# Designing a minibinder for a Paenibacillus tetratricopeptide repeat protein

How can a small protein grip a mostly helical surface where leucines lie among charged and polar groups? Burying a leucine is favorable, but taking water from a charge is costly without a partner to replace it. That is the problem this 63-residue binder faces on a tetratricopeptide repeat group 5 domain-containing protein from an unclassified Paenibacillus. All structures and binding outcomes here come from a model, not from measurement.

Target: MPHDWDKRVALLWGSADALSREELVARMERLASELPEDSPEAAFERAASLEHAGQSDLAVPLYRRALSGGLKGERRRLAVIQLASLLRGIGALPEAIALLSTEQRRGSDHLDDAVQAFLALCLADAGEERQAASIALAALAGHLPRYRHKIESSAKDLLKG

Starting binder: MRRRRFRRALEIVLEHGLENASDFVDYLVRQGVDREEARELWLDFVDFAIDNWEEAERLVRER

Predicted complex (target, then binder):
């Protein structure tokens, strides 16, 4: 991987709102082509640019390729969230739930709330509303200056019924 | 010449805290620059940095 590839990609994303969808995809394709054909990072960035451009049907297989290719770090977490969101949109709920459940167990970062939010949404769509509410309330409780422990406890109690 | 234009845009970005394309374009439009021209200036700035990353990084550090 070129030394500054990640930073150059980030700079391009910082300009996305000043670019047409076609301009962004074309520029991201040029950056992605600097990496080997089987690069999971290249597949991820192609997928993300296509999703940004509204071409979600083209993005799905690229996200799958990136994840199966051993994508790591924050990109992997984003790929799981974004793929699960797209899968939810087409009703592929079991796969979306499996991806998000696995990711929920992996650790703590600034994307934890997003993982839990999308998991709750997928569970609600699948008819598991008490589990969805439990997850969403537990995530919300972490942001409260008061009532955190009471709400966390109540969220767990939803699962008992 | 792309370096000189990059350096001038960088000065504007740093002096006015313009950390994204929208803020840069809006600032220049308020200074009387055509919006499409302002967008093209931002794109040139970004393209130079993407194409010449080490040089761009050095110029940022030297400020």
């Amino acid at each position: 991987m070129p030394h500054d590839w990640d930073k150059r990609v980030a700079l391009l994303w910082g300009s996305a709102d000043a670019l047409s969808r076609e301009e962004l995809v074309a520029r991201m394709e040029r950056l992605a082509s600097e990496l080997p054909e089987d690069s999971p990072e290249a597949a991820f960035e192609r997928a993300a640019s296509l999703e940004h451009a509204g071409q979600s049907d083209l993005a799905v297989p690229l996200y799958r390729r990136a994840l199966s290719g051993g994508l790591k770090g924050e990109r992997r977490r984003l790929a799981v969230i974004q793929l699960a969101s797209l899968l939810r949109g087409i009703g592929a709920l079991p796969e979306a739930i499996a991806l998000l459940s696995t990711e929920q167990r992996r650790g703590s970062d600034h994307l934890d709330d997003a993982v839990q939010a999308f998991l709750a949404l997928c569970l609600a769509d699948a008819g598991e509303e008490r589990q969805a509410a439990s997850i969403a309330l537990a995530a919300l409780a972490g942001h409260l200056p008061r009532y955190r422990h009471k709400i966390e406890s109540s969220a767990k109690d939803l699962l008992k019924g | 010449m792309r370096r000189r234009r990059f350096r001038r845009a960088l000065e504007i970005v740093l002096e006015h805290g313009l950390e994204n394309a929208s803020d840069f374009v809006d600032y220049l439009v308020r200074q009387g620059v055509d919006r499409e021209e302002a967008r093209e200036l931002w794109l040139d700035f970004v393209d130079f940095a993407i194409d010449n990353w080490e040089e761009a990084e050095r110029l940022v550090r030297e400020r």

Mutations always refer to the binder. Each variant is made from, and compared with, the current lead, initially the starting design.

1. Does S22Q do anything to predicted binding? Yes, it weakens it greatly. S22, in the binder's second helix, only grazes target D17, yet with the longer glutamine the model cannot place the binder confidently. So faint a contact does not explain the loss.

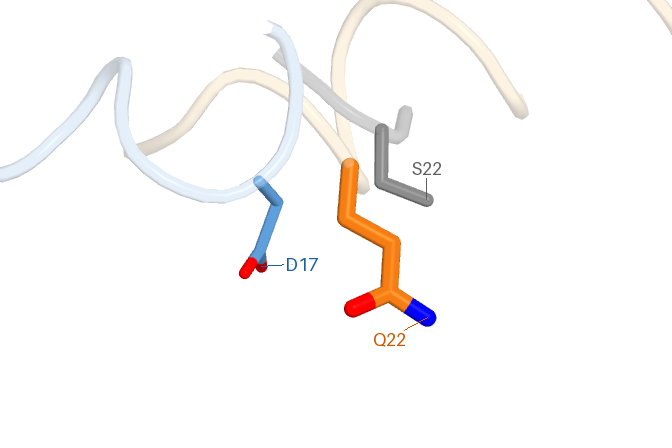
S22Q near target D17, with the old side chain gray, the new one orange and target residues blue. In every panel, a dashed line is a polar contact in that particular model; a bond that most other predictions lack is treated as absent in the text.

2. Is V46F predicted to be better, worse or tied? Far worse. V46, in the binder's third helix, rests against target L11, and phenylalanine leaves no reliable pose. The ring is suitably nonpolar, but may be too broad and rigid for this space.

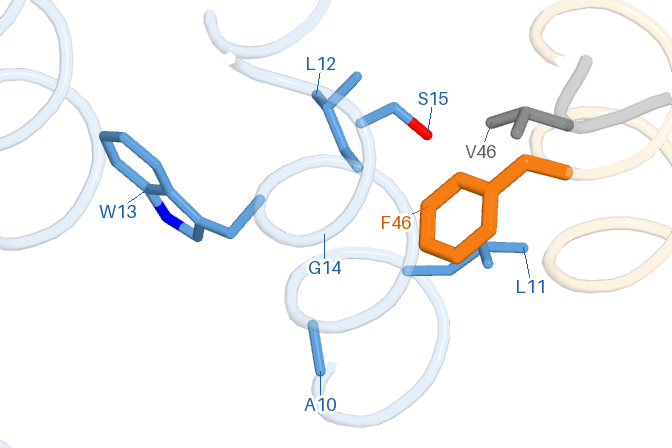
V46F laid onto the earlier pose, with target A10 through S15.

3. Would dropping E54F from the panel mean missing a better predicted binder? No, computed binding falls sharply. E54, in the binder's fourth helix, hardly reaches target D4. Replacing it with an aromatic ring makes the docking uncertain, possibly because this position favors a polar group.

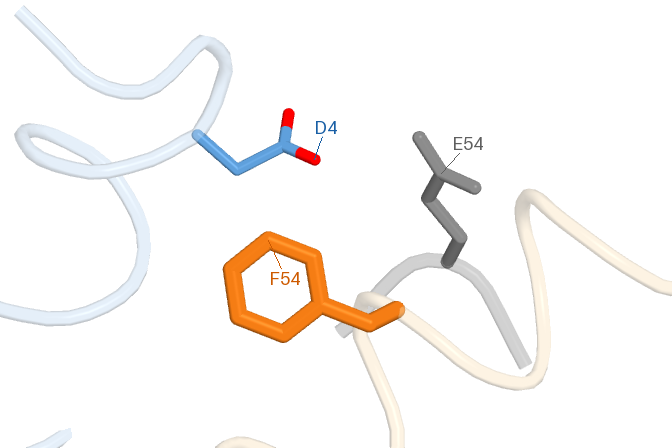
E54F laid onto the earlier pose, near target D4.

4. Does R39M affect modelled binding? Yes, it weakens it. Binder R39, in the third helix, hydrogen-bonds to the backbone of target A18. Methionine lies against A18 but cannot make that bond, which may matter in this design.

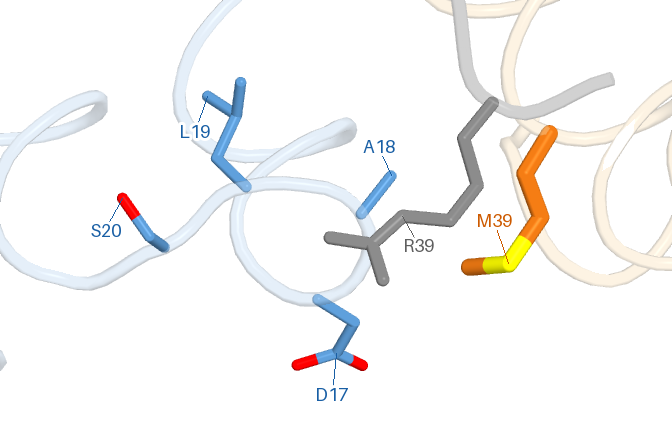
R39M with target D17, A18, L19 and S20.

5. How does R39L rate in the prediction: better, worse or tied? Much worse. Leucine also gives up the bond to target A18, and here no trustworthy pose emerges. Its shorter, branched side chain may fit less readily than arginine or methionine.

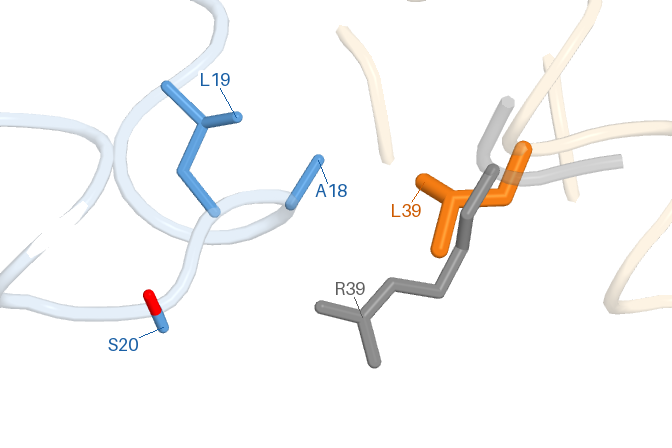
R39L with target A18, L19 and S20.

6. Would skipping I50K forfeit a predicted gain? No, expected binding drops steeply. Binder I50 nestles against target L12 and L31 and makes a backbone hydrogen bond to target R8. Lysine yields no dependable pose, plausibly because it brings a positive charge among leucines and close to an arginine.

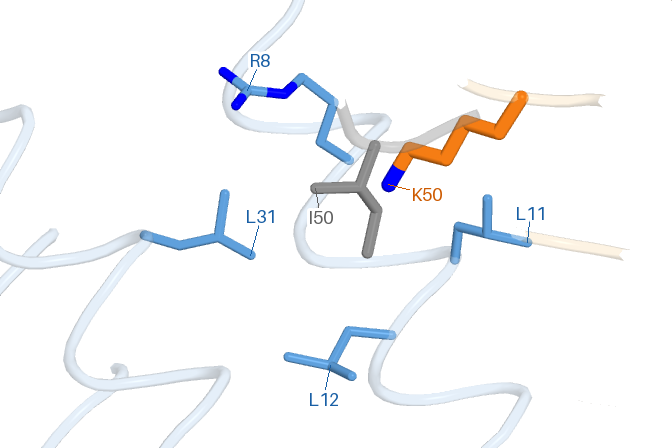
I50K laid onto the earlier pose, with target R8, L11, L12 and L31.

7. Does E54I change computed binding? Yes, it lowers it greatly. The glancing contact with target D4 again gives way to an uncertain pose. Two differently shaped nonpolar residues now fare alike, suggesting that glutamate's charge or polarity helps in a way its contacts do not reveal.

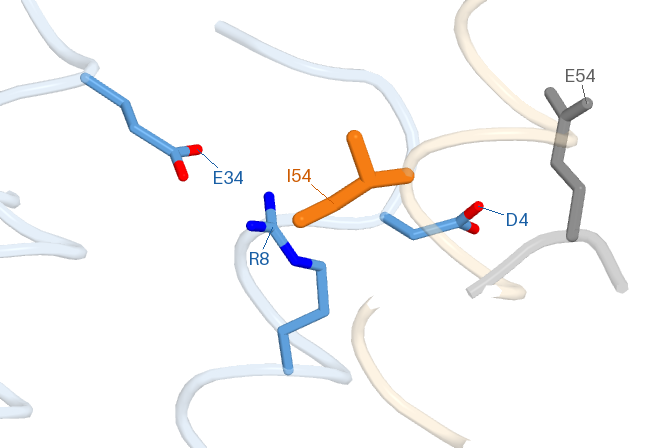
E54I laid onto the earlier pose, with target D4, R8 and E34.

8. Is A21Q a predicted gain, loss or tie? A loss. A21, in the binder's second helix, just brushes target D17 and A18, and with glutamine the model settles on no firm arrangement. There may be little room beyond alanine's methyl group.

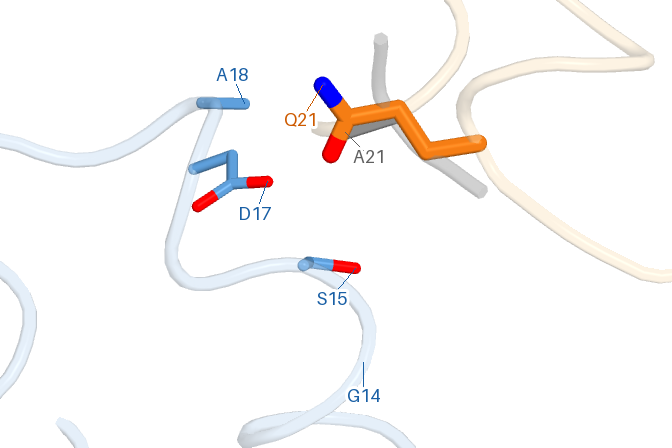
A21Q with target G14, S15, D17 and A18.

9. Would omitting A21I overlook a better modelled binder? No, its predicted binding is far weaker. Alanine's light touch on target D17 and A18 is again replaced by doubtful docking. With both a polar and a nonpolar enlargement disfavored, size looks like the shared problem.

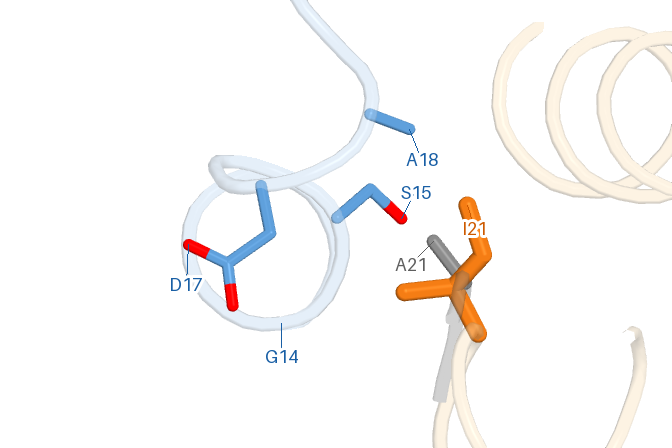
A21I with target G14, S15, D17 and A18.

10. Does L43V do anything to predicted binding? Yes, it strengthens it, and this variant becomes the current lead. Binder position 43, in the third helix, meets target L19 with either residue. Valine may simply fit more comfortably, although the unchanged contact cannot establish that.

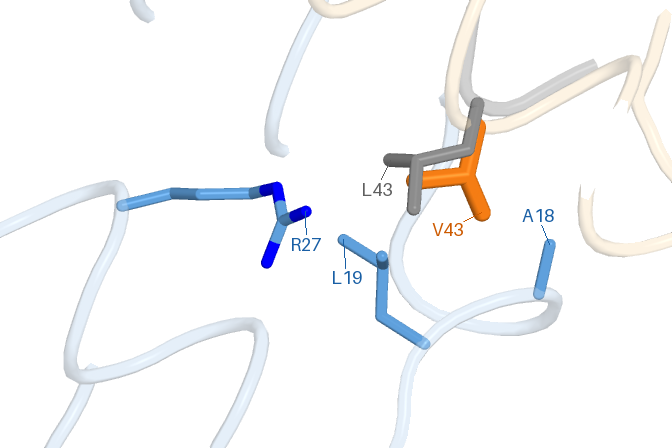
L43V with target A18, L19 and R27.

11. Does the model rate R8I better, worse or tied? Better, so it joins L43V in the current lead. Position 8, in the binder's first helix, has no lasting target contact before or after. Elsewhere, binder W42 gains packing against target S15, while binder W53 loses it with target L11. The benefit is presumably indirect, perhaps through the binder's own fold.

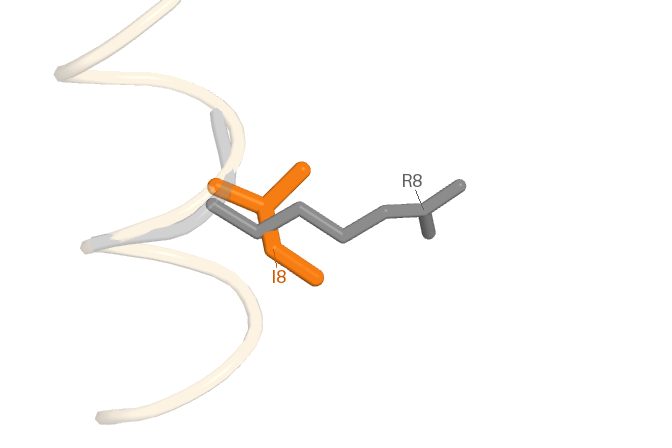
R8I, with no target residue close enough to draw.

12. Would dropping V46M mean missing a better predicted binder? Yes, computed binding improves, and the current lead becomes R8I/L43V/V46M. Valine reaches only target L11, whereas methionine touches L11, L12, S15, L19 and R27. Binder A21 also gains a backbone-to-backbone hydrogen bond with target G14 and contact with S15. A slender, flexible chain apparently fills space that phenylalanine's ring could not use.

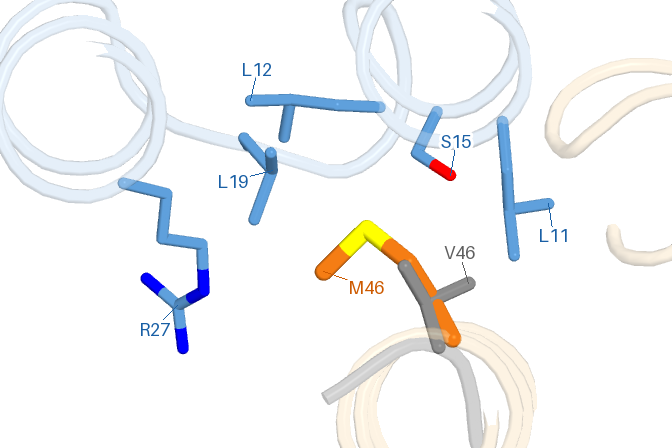
V46M with target L11, L12, S15, L19 and R27.

13. Does D47I affect expected binding? Yes, it weakens it. The salt bridge from binder D47 to target R27 becomes mere packing. Binder M46 loses contact with R27, and binder I50 gains target L11 but loses L31. This arginine seems better served by an opposite charge.

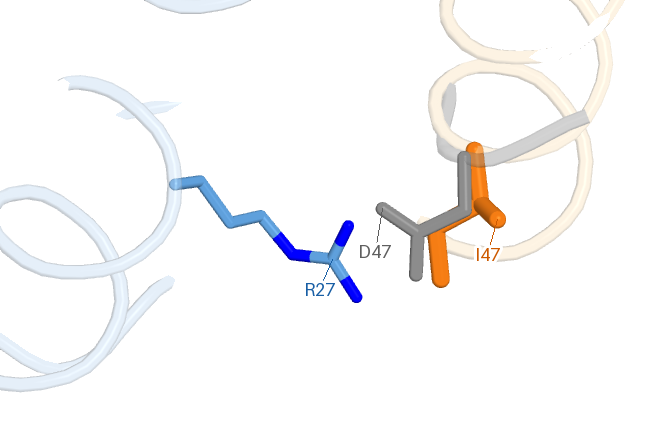
D47I beside target R27.

14. Is E57H better, worse or tied in the model? Far worse. E57, in the binder's fourth helix, lies near the like charge of target D4. Histidine removes that apparent repulsion but finds no stable partner, while binder I50 gains contact with target L11. These changes do not account for the decline.

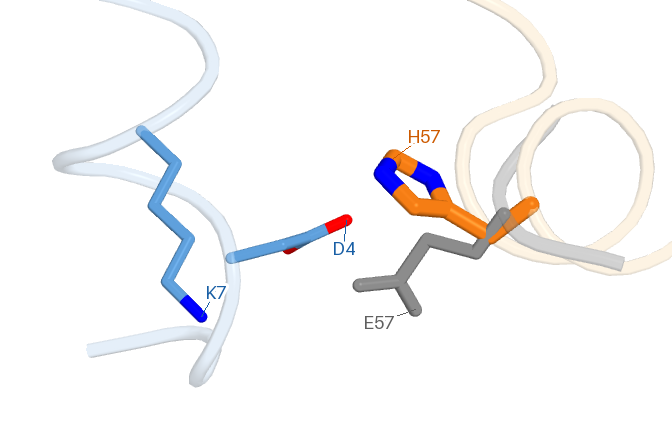
E57H with target D4 and K7.

15. Would leaving out S22K sacrifice a predicted improvement? No, modelled binding is about the same, and the current lead stays. Lysine lies against target D17, which serine only skims, and binder A21 gains contact with target A18. Added contact need not bring a gain. Glutamine was tried in the starting design, so the two substitutions are not directly comparable.

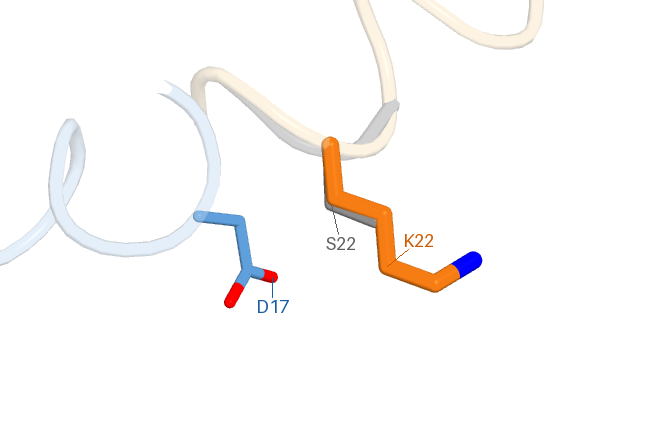
S22K beside target D17.

16. Does E57A alter computed binding? Yes, it weakens it. Alanine removes the negative charge near target D4 and makes no persistent contact, while binder W42 loses its packing against target S15. With so small a replacement, crowding is an unlikely cause.

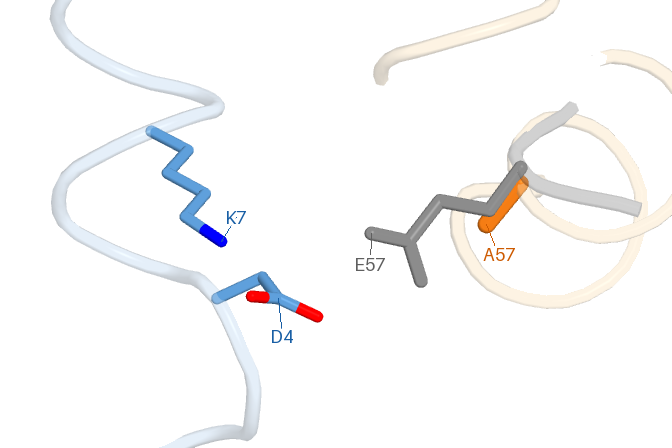
E57A with target D4 and K7.

17. Is V43A predicted to win, lose or tie? It loses by a wide margin. Alanine scarcely reaches target L19, which valine meets directly, and binder R39 loses its hydrogen bond to the target A18 backbone. Position 43 seems to have an optimal size, with leucine above it and alanine below.

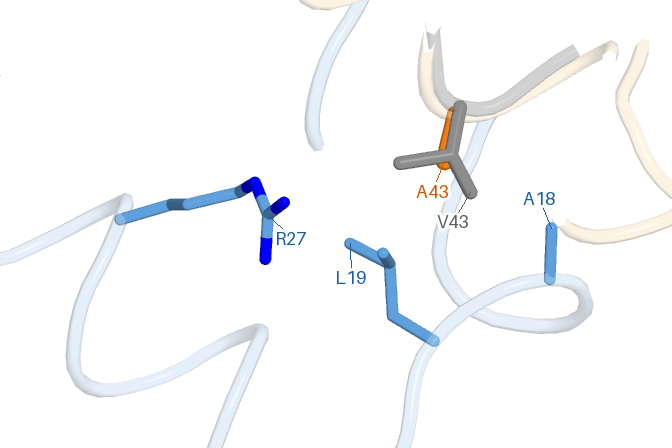
V43A with target A18, L19 and R27.

18. Would discarding E57R mean missing a better modelled binder? No, predicted binding declines. Arginine might be expected to pair with target D4, where glutamate has a like charge, but it forms no lasting target contact. Every replacement tried here fares worse, so glutamate may support the binder's helix or its overall charge balance.

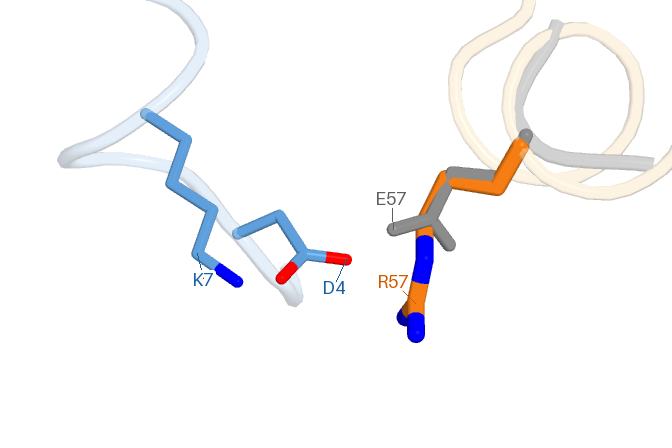
E57R with target D4 and K7.

19. Does R39M change predicted binding in the current lead? Not really, it is about neutral and is not carried forward. Methionine keeps arginine's packing against target A18 but loses the backbone hydrogen bond, while binder V43 gains contact with A18. The same mutation hurt the starting design, so the revised interface may depend less on that bond.

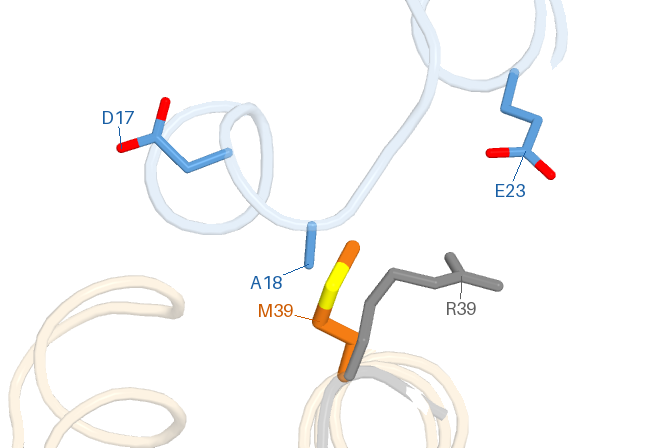
R39M with target D17, A18 and E23.

The best design overall is R8I/L43V/V46M, predicted to bind far better than the start, with a confidently modelled interface.

Final binder: MRRRRFRIALEIVLEHGLENASDFVDYLVRQGVDREEARELWVDFMDFAIDNWEEAERLVRER

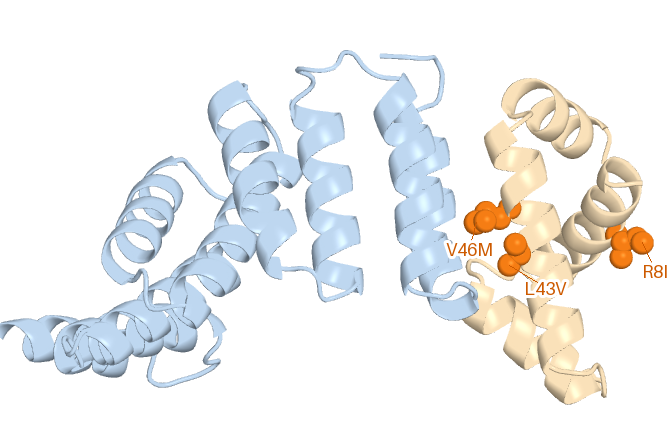
The final complex, with the target pale blue, the binder pale orange and the R8I, L43V and V46M side chains as orange spheres.

What does this target want from a binder? The predictions favor fitted nonpolar side chains over its leucines: mid-sized valine at binder position 43 against target L19, flexible methionine at 46 spanning L11, L12 and L19, and isoleucine at 50 against L12 and L31. Around these, they favor acidic binder D47 paired with target R27, and small binder A21, whose backbone bonds to target G14. Binder R39 bonds to the target A18 backbone, though methionine is tolerated there in the final design. Binder W42 hydrogen-bonds to target S15, and binder W53 meets target D4, K7 and R8, but neither tryptophan was varied.

The predictions also favor isoleucine at binder position 8 and the glutamates at 54 and 57, for reasons the contacts leave open. They disfavor bulk at 21, glutamine at 22, leucine at 39, alanine at 43, a rigid ring at 46, a nonpolar residue at 47 and a positive charge at 50.